Designing a nanobody against a TNase-like protein

The target is a TNase-like domain-containing protein from Oscillatoriales, possibly a single domain of it.

Target sequence: MKMKVAFITDGDTIGVICPSQFEGNKRLRLVGIDCPERKSVEGQIARDYTYSLCPPNQEIKVVLVTGDRHWGRLVGAVYIEEGIYVNELIVSAGWARAVPEFQIQTPQWERIVKAEEWAKRRKLGIWAEGANSRGSQYK

Starting nanobody: QVQLQESGGGLVQAGGSLRLSCAASGNISSIHYMGWYRQAPGKEREFVAGIFLRYTFYADSVKGRFTISRDNAKNTVYLQMNSLKPEDTAVYYCAAEDPLKGEDYWGQGTQVTVSS

Residues are numbered sequentially along each chain, without an antibody numbering scheme. All structures and binding effects here are computed, not measured.

The starting design is the first running best. Its CDR2 lies against the target helix carrying I45, D48 and Y49, with binder F52 also reaching target W95. CDR3 covers target I84, L89, S92 and A93, and extends to W118, R122 and L124.

Problem: Comment on whether F52L+F57S favours or disfavours binding.

Solution: It strongly disfavours predicted binding. In CDR2, F52 rests on target I45, Y49 and W95, and F57 on I45. Losing both rings probably leaves this greasy patch poorly covered, though the variant gives no reliable pose to inspect.

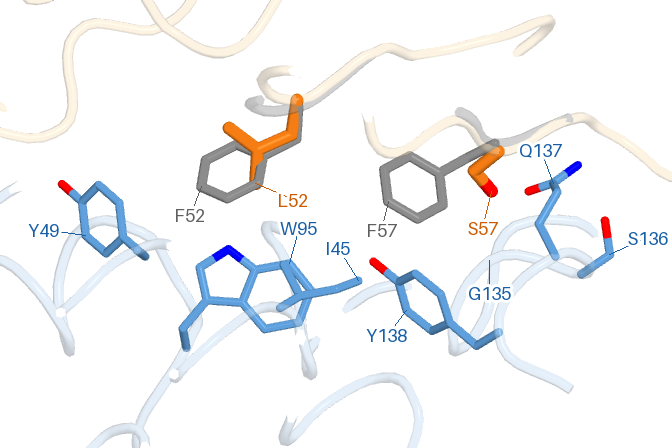
F52L+F57S overlaid on the earlier pose near target I45, Y49 and W95, with old side chains gray, new ones orange and target residues blue. The close-ups each come from a single predicted structure, whose polar contacts are dashed; the text goes by what most predictions agree on, which may be fewer bonds.

Problem: Is binding preserved in the F52V variant?

Solution: No, predicted binding falls sharply, and the model cannot place the binder confidently. This substitution alone suffices, suggesting that valine is too short to span target I45, Y49 and W95.

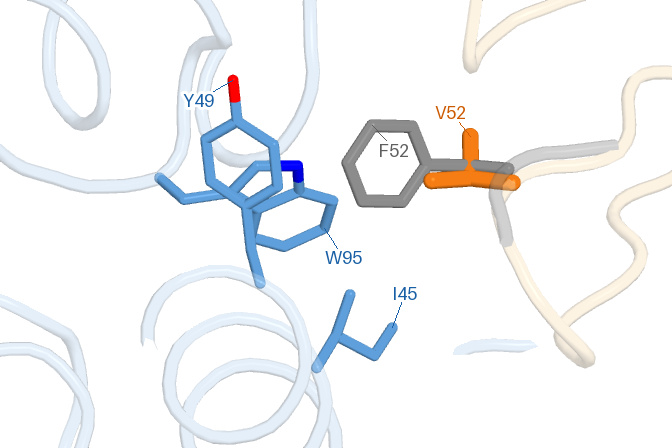
F52V overlaid on the earlier pose near target I45, Y49 and W95.

Problem: Should Y55Q+F57M bind worse than the running best?

Solution: Yes, it is predicted to be far worse. Binder Y55 lies against target I45 and D48 and hydrogen-bonds to D48. Flexible chains may replace the two CDR2 rings poorly, but the new pose is uncertain.

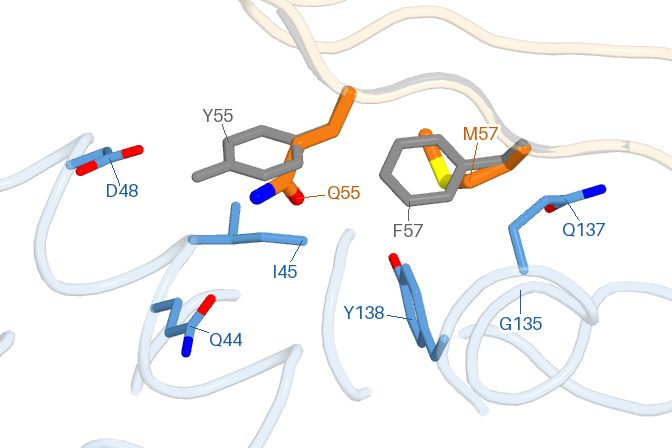
Y55Q+F57M overlaid on the earlier pose near target Q44, I45 and D48.

Problem: Does Y58F+A59V+P99I favour or disfavour binding?

Solution: It strongly disfavours modelled binding, and no dependable pose emerges. Binder Y58 and A59 have no lasting target contacts, whereas P99 in CDR3 nestles against target L89, S92 and A93, its backbone hydrogen-bonding to S92. The lost proline is the likeliest cause, though it is not isolated.

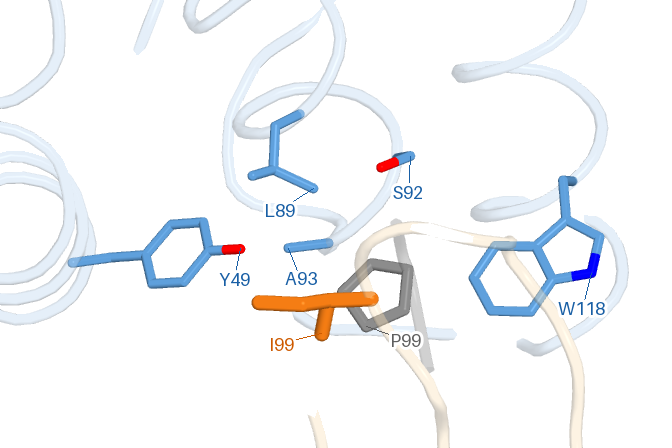
P99I overlaid on the earlier pose near target L89, S92 and A93.

Problem: Is binding preserved in Y55F+Y58L+G102F?

Solution: No, it is predicted to be greatly reduced. Y55F removes the hydroxyl available to target D48, and G102F adds bulk where the CDR3 backbone bonds to target W118. Without a trustworthy pose, the three effects cannot be separated.

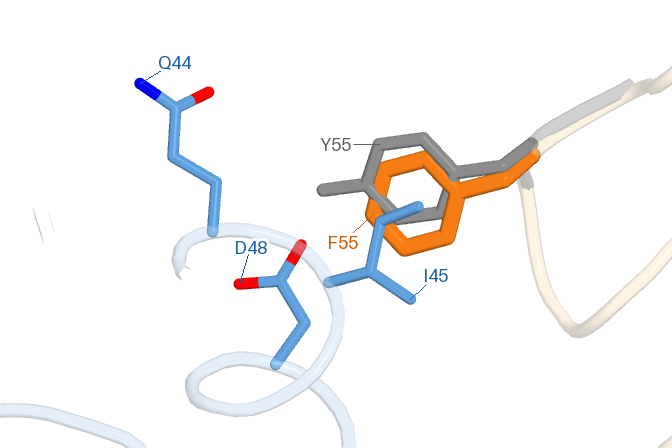
Y55F overlaid on the earlier pose near target Q44, I45 and D48.

Problem: Would we expect F57Y+P99S to bind worse than the running best?

Solution: Yes, far worse in the prediction, with no settled pose. Binder position 57 keeps a ring, while serine gives up proline's rigidity and its nonpolar surface against target L89 and A93, which may be the greater loss.

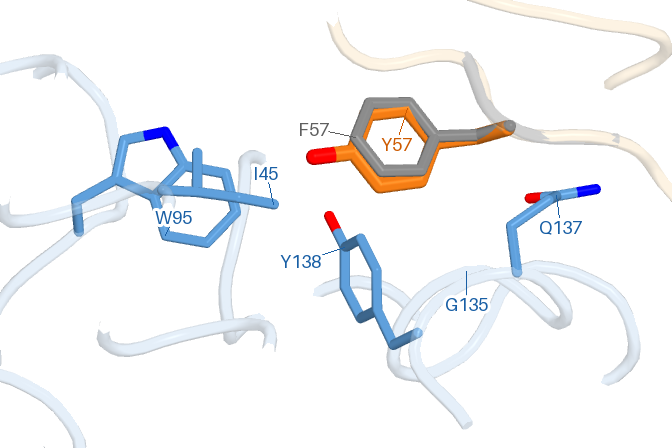
F57Y overlaid on the earlier pose near target I45 and W95.

Problem: Comment on how L100S+G102N affects binding.

Solution: It strongly disfavours predicted binding. L100 in CDR3 covers target I84 and L89, hydrophobic partners that should suit serine poorly. Asparagine could also alter the loop beside target W118, but the variant's placement is unreliable.

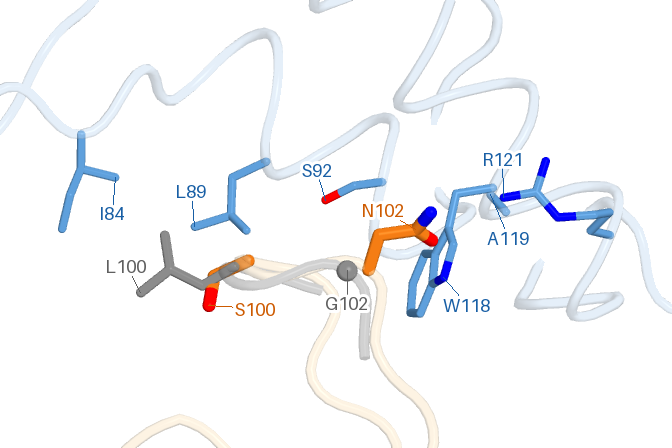
L100S+G102N overlaid on the earlier pose near target I84, L89 and W118.

Problem: Does binding survive E103L?

Solution: No, predicted binding drops steeply and the pose becomes uncertain. E103 in CDR3 only grazes target W118, so the contacts do not explain this.

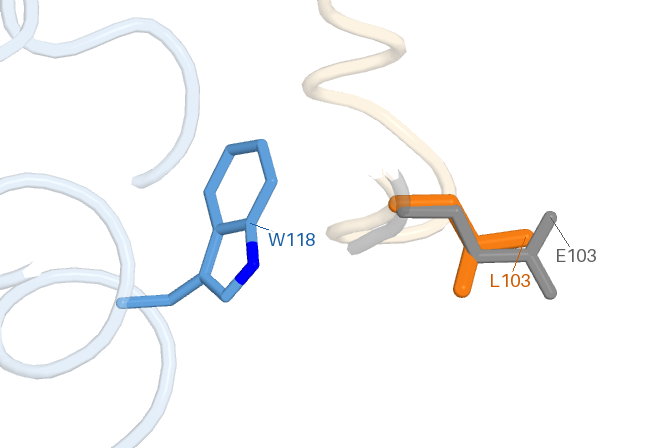
E103L overlaid on the earlier pose near target W118.

Problem: In deciding what to keep, should we expect R54D+F57K to bind worse than the running best?

Solution: Yes, much worse, according to the model. Binder R54 forms a salt bridge with target D48, which aspartate would probably repel, and F57K removes a ring from target I45. No convincing pose is found.

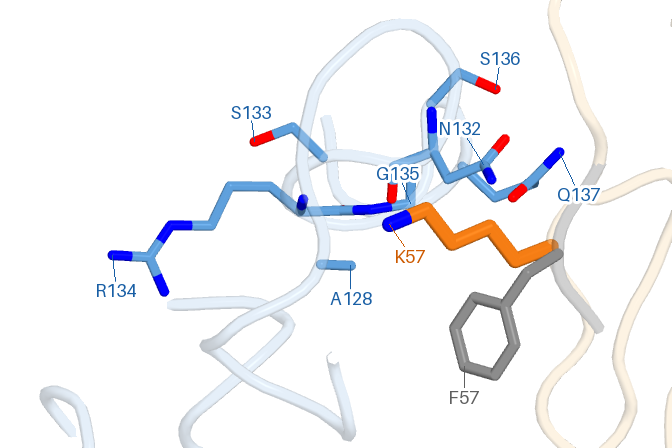
F57K overlaid on the earlier pose near target A128 and R134.

Problem: Does Y33Q+F57Y+E97F favour or disfavour binding?

Solution: It strongly favours predicted binding and becomes the running best. In CDR1, Y33 has no steady contact, but Q33 hydrogen-bonds to the backbone of target A93. Binder position 57 moves from target I45 to W95. In CDR3, F97 gives up glutamate's salt bridge with target R122 and lies across W118, R122 and L124, a surface that plausibly suits a flat ring.

The pose shifts too. Framework Y37 bonds to the backbone of target R122, framework F47 meets target A128, and binder F52 gains target A93, while binder H32 leaves target Y49. No single substitution can take the credit.

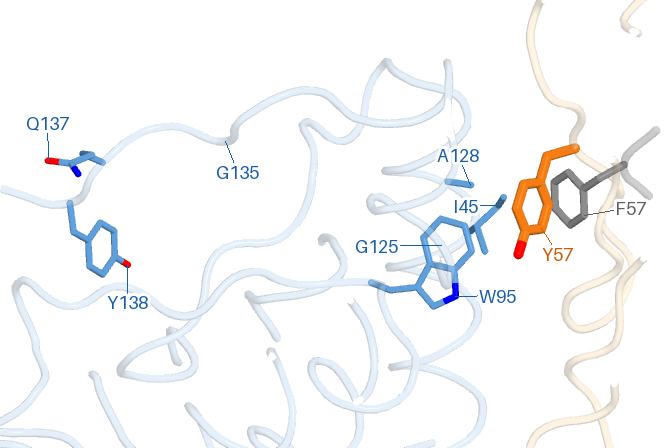
F57Y near target I45, W95 and G125.

Problem: Is binding preserved with G102E?

Solution: It is preserved and improved in the prediction, making this the running best. Binder E102 keeps the backbone hydrogen bond to target W118, now packs against that residue, and forms a salt bridge with target K114. These gains apparently outweigh the like charge of nearby target E88.

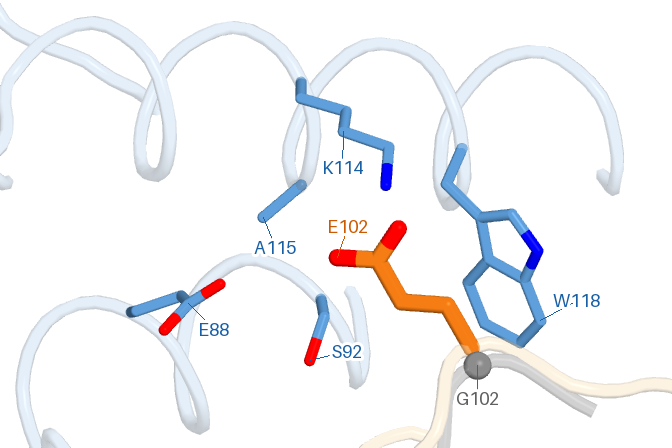
G102E near target E88, K114 and W118.

Problem: Should H32D bind worse than the running best?

Solution: Yes, far worse by prediction. Neither residue at this CDR1 position touches the target steadily, yet binder Q33 loses its packing against target A93, and binder L100 against target L89. The effect may be indirect, through loop shape.

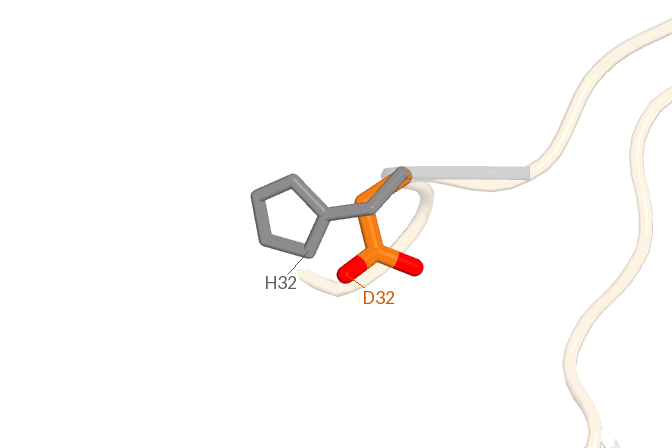
H32D, with no target residue close enough to be drawn.

Problem: Comment on whether Q33N+F52V favours or disfavours binding.

Solution: It heavily disfavours computed binding. The shorter N33 loses the hydrogen bond to target A93, while V52 keeps target Y49 and W95 but loses I45 and A93. Both binder positions seem to need their reach.

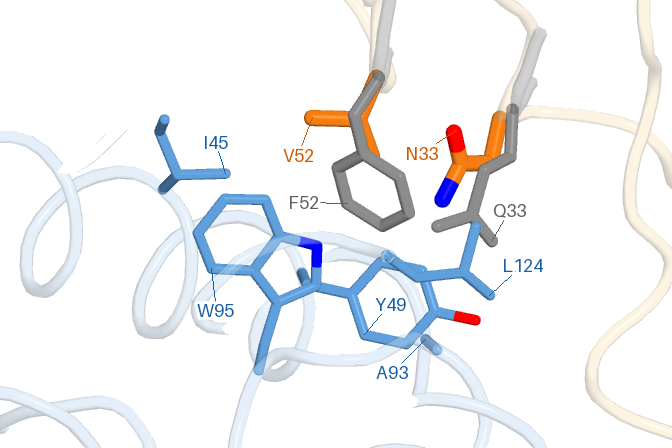
Q33N+F52V near target I45, Y49, A93 and W95.

Problem: Is binding preserved in M34L+E102L?

Solution: Yes, and it is predicted to improve, so this becomes the running best. Binder L102 keeps the backbone bond and packing with target W118, shedding both the salt bridge to target K114 and the repulsion from E88. Covering W118 may matter more than charge. Position 34 in CDR1 has no steady contact before or after, but could contribute indirectly.

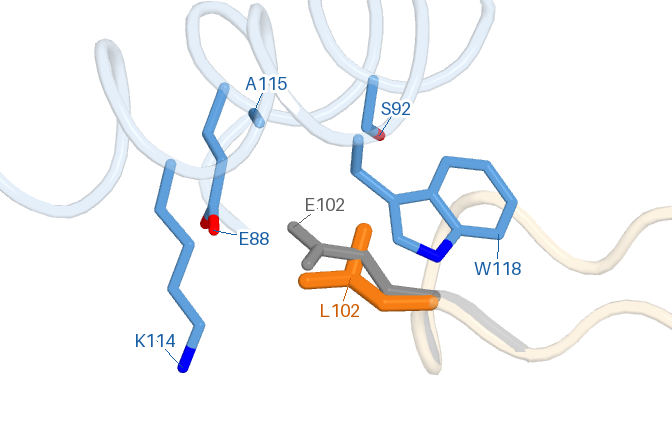
E102L near target E88, K114 and W118.

Problem: Would we expect Y55I+L100A+E103Q to bind worse than the running best?

Solution: Yes, the predicted loss is large. Binder I55 keeps target I45 but loses D48, and A100 loses target I84 and only brushes L89 and S92. Q103, like glutamate, just skims target W118, so the two shortened side chains are the likelier causes.

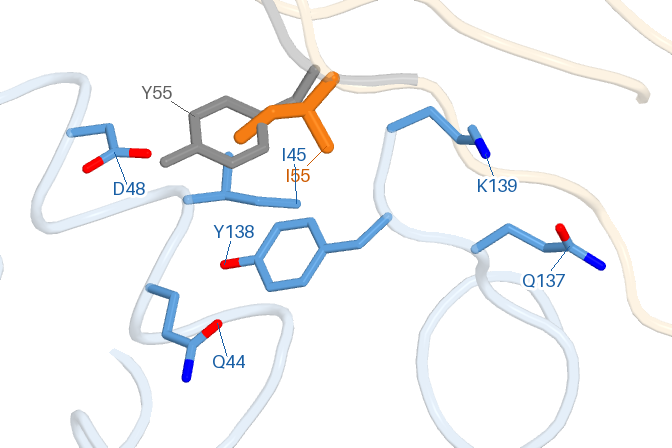
Y55I near target Q44, I45 and D48.

Problem: Does Q33Y+L53H+F97Y favour or disfavour binding?

Solution: It strongly disfavours predicted binding. Binder Y33 adds hydrogen bonds to target G125 and W95, and H53 and Y97 keep their predecessors' partners. However, the pose shifts, and binder F47, Y57 and D60 lose contacts with target A128, G125 and E129, respectively. Added bulk may pry this edge away.

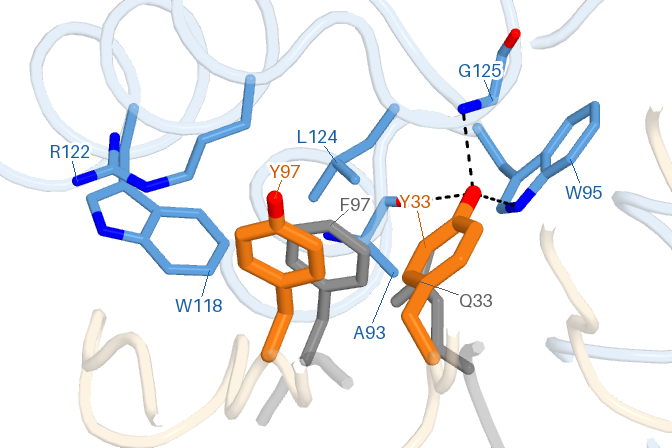
Q33Y and F97Y near target A93, W95, W118 and R122.

Problem: Is binding preserved with Y57D+L100G?

Solution: No, modelled binding is much weaker. Binder D57 loses the tyrosine's contacts with target W95 and G125, and G100 has no side chain to cover target I84 and L89. Both changes plausibly expose nonpolar surface.

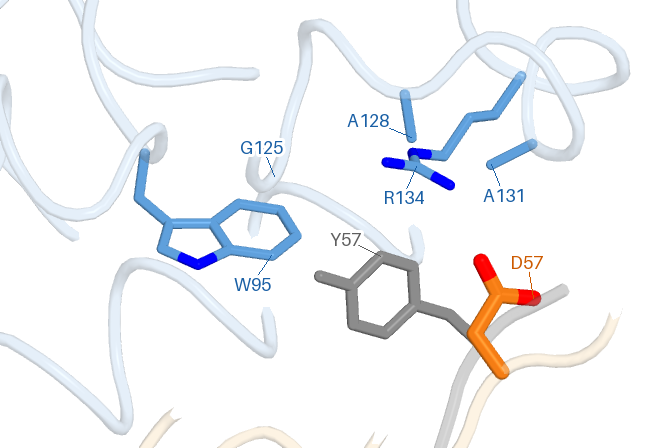
Y57D near target W95, G125 and A128.

Problem: Should Y55L+A59G+D104E bind worse than the running best?

Solution: Yes, it is predicted to be far worse. Binder L55 retains target I45 but loses the packing and hydrogen bond with D48. G59 gives up only a faint contact with target E129, and E104 preserves the salt bridge to target R122. Position 55 is the clearest suspect, though it is not tested alone.

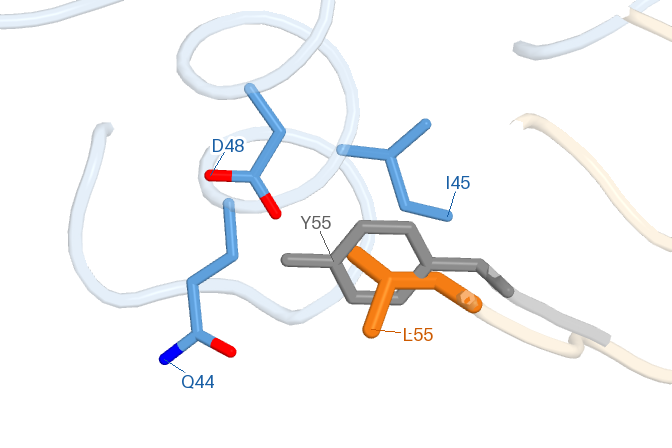
Y55L near target Q44, I45 and D48.

The best design overall carries Y33Q+M34L+F57Y+E97F+G102L. It has a confidently modelled interface and is predicted to bind far better than the start.

Final sequence: QVQLQESGGGLVQAGGSLRLSCAASGNISSIHQLGWYRQAPGKEREFVAGIFLRYTYYADSVKGRFTISRDNAKNTVYLQMNSLKPEDTAVYYCAAFDPLKLEDYWGQGTQVTVSS

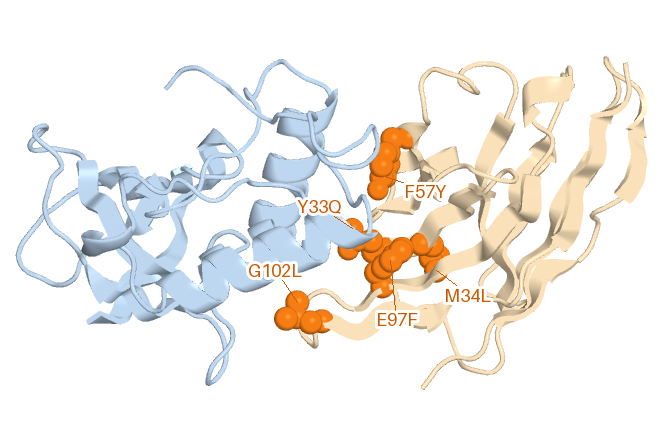
The final complex, with the target pale blue, the binder pale orange and side chains that differ from the start as orange spheres.

For this target, the predictions favor aromatic and hydrophobic cover anchored by a few polar bonds. In CDR2, they favor F52 across target I45, Y49, A93 and W95, Y55 bonding to target D48, and Y57 against target W95 and G125. In CDR1, glutamine at 33 reaches the backbone of target A93. In CDR3, they favor F97 over target W118, R122 and L124, P99 and L100 on the patch around target L89, leucine at 102 against target W118, and an acid at 104 paired with target R122.

They weigh against shrinking binder F52, and against H32D and E103L despite the scant contact at those sites. Replacing Y55 or P99, shrinking L100 and putting a non-aromatic residue at 57 also look unfavourable, though that evidence comes only from combined substitutions.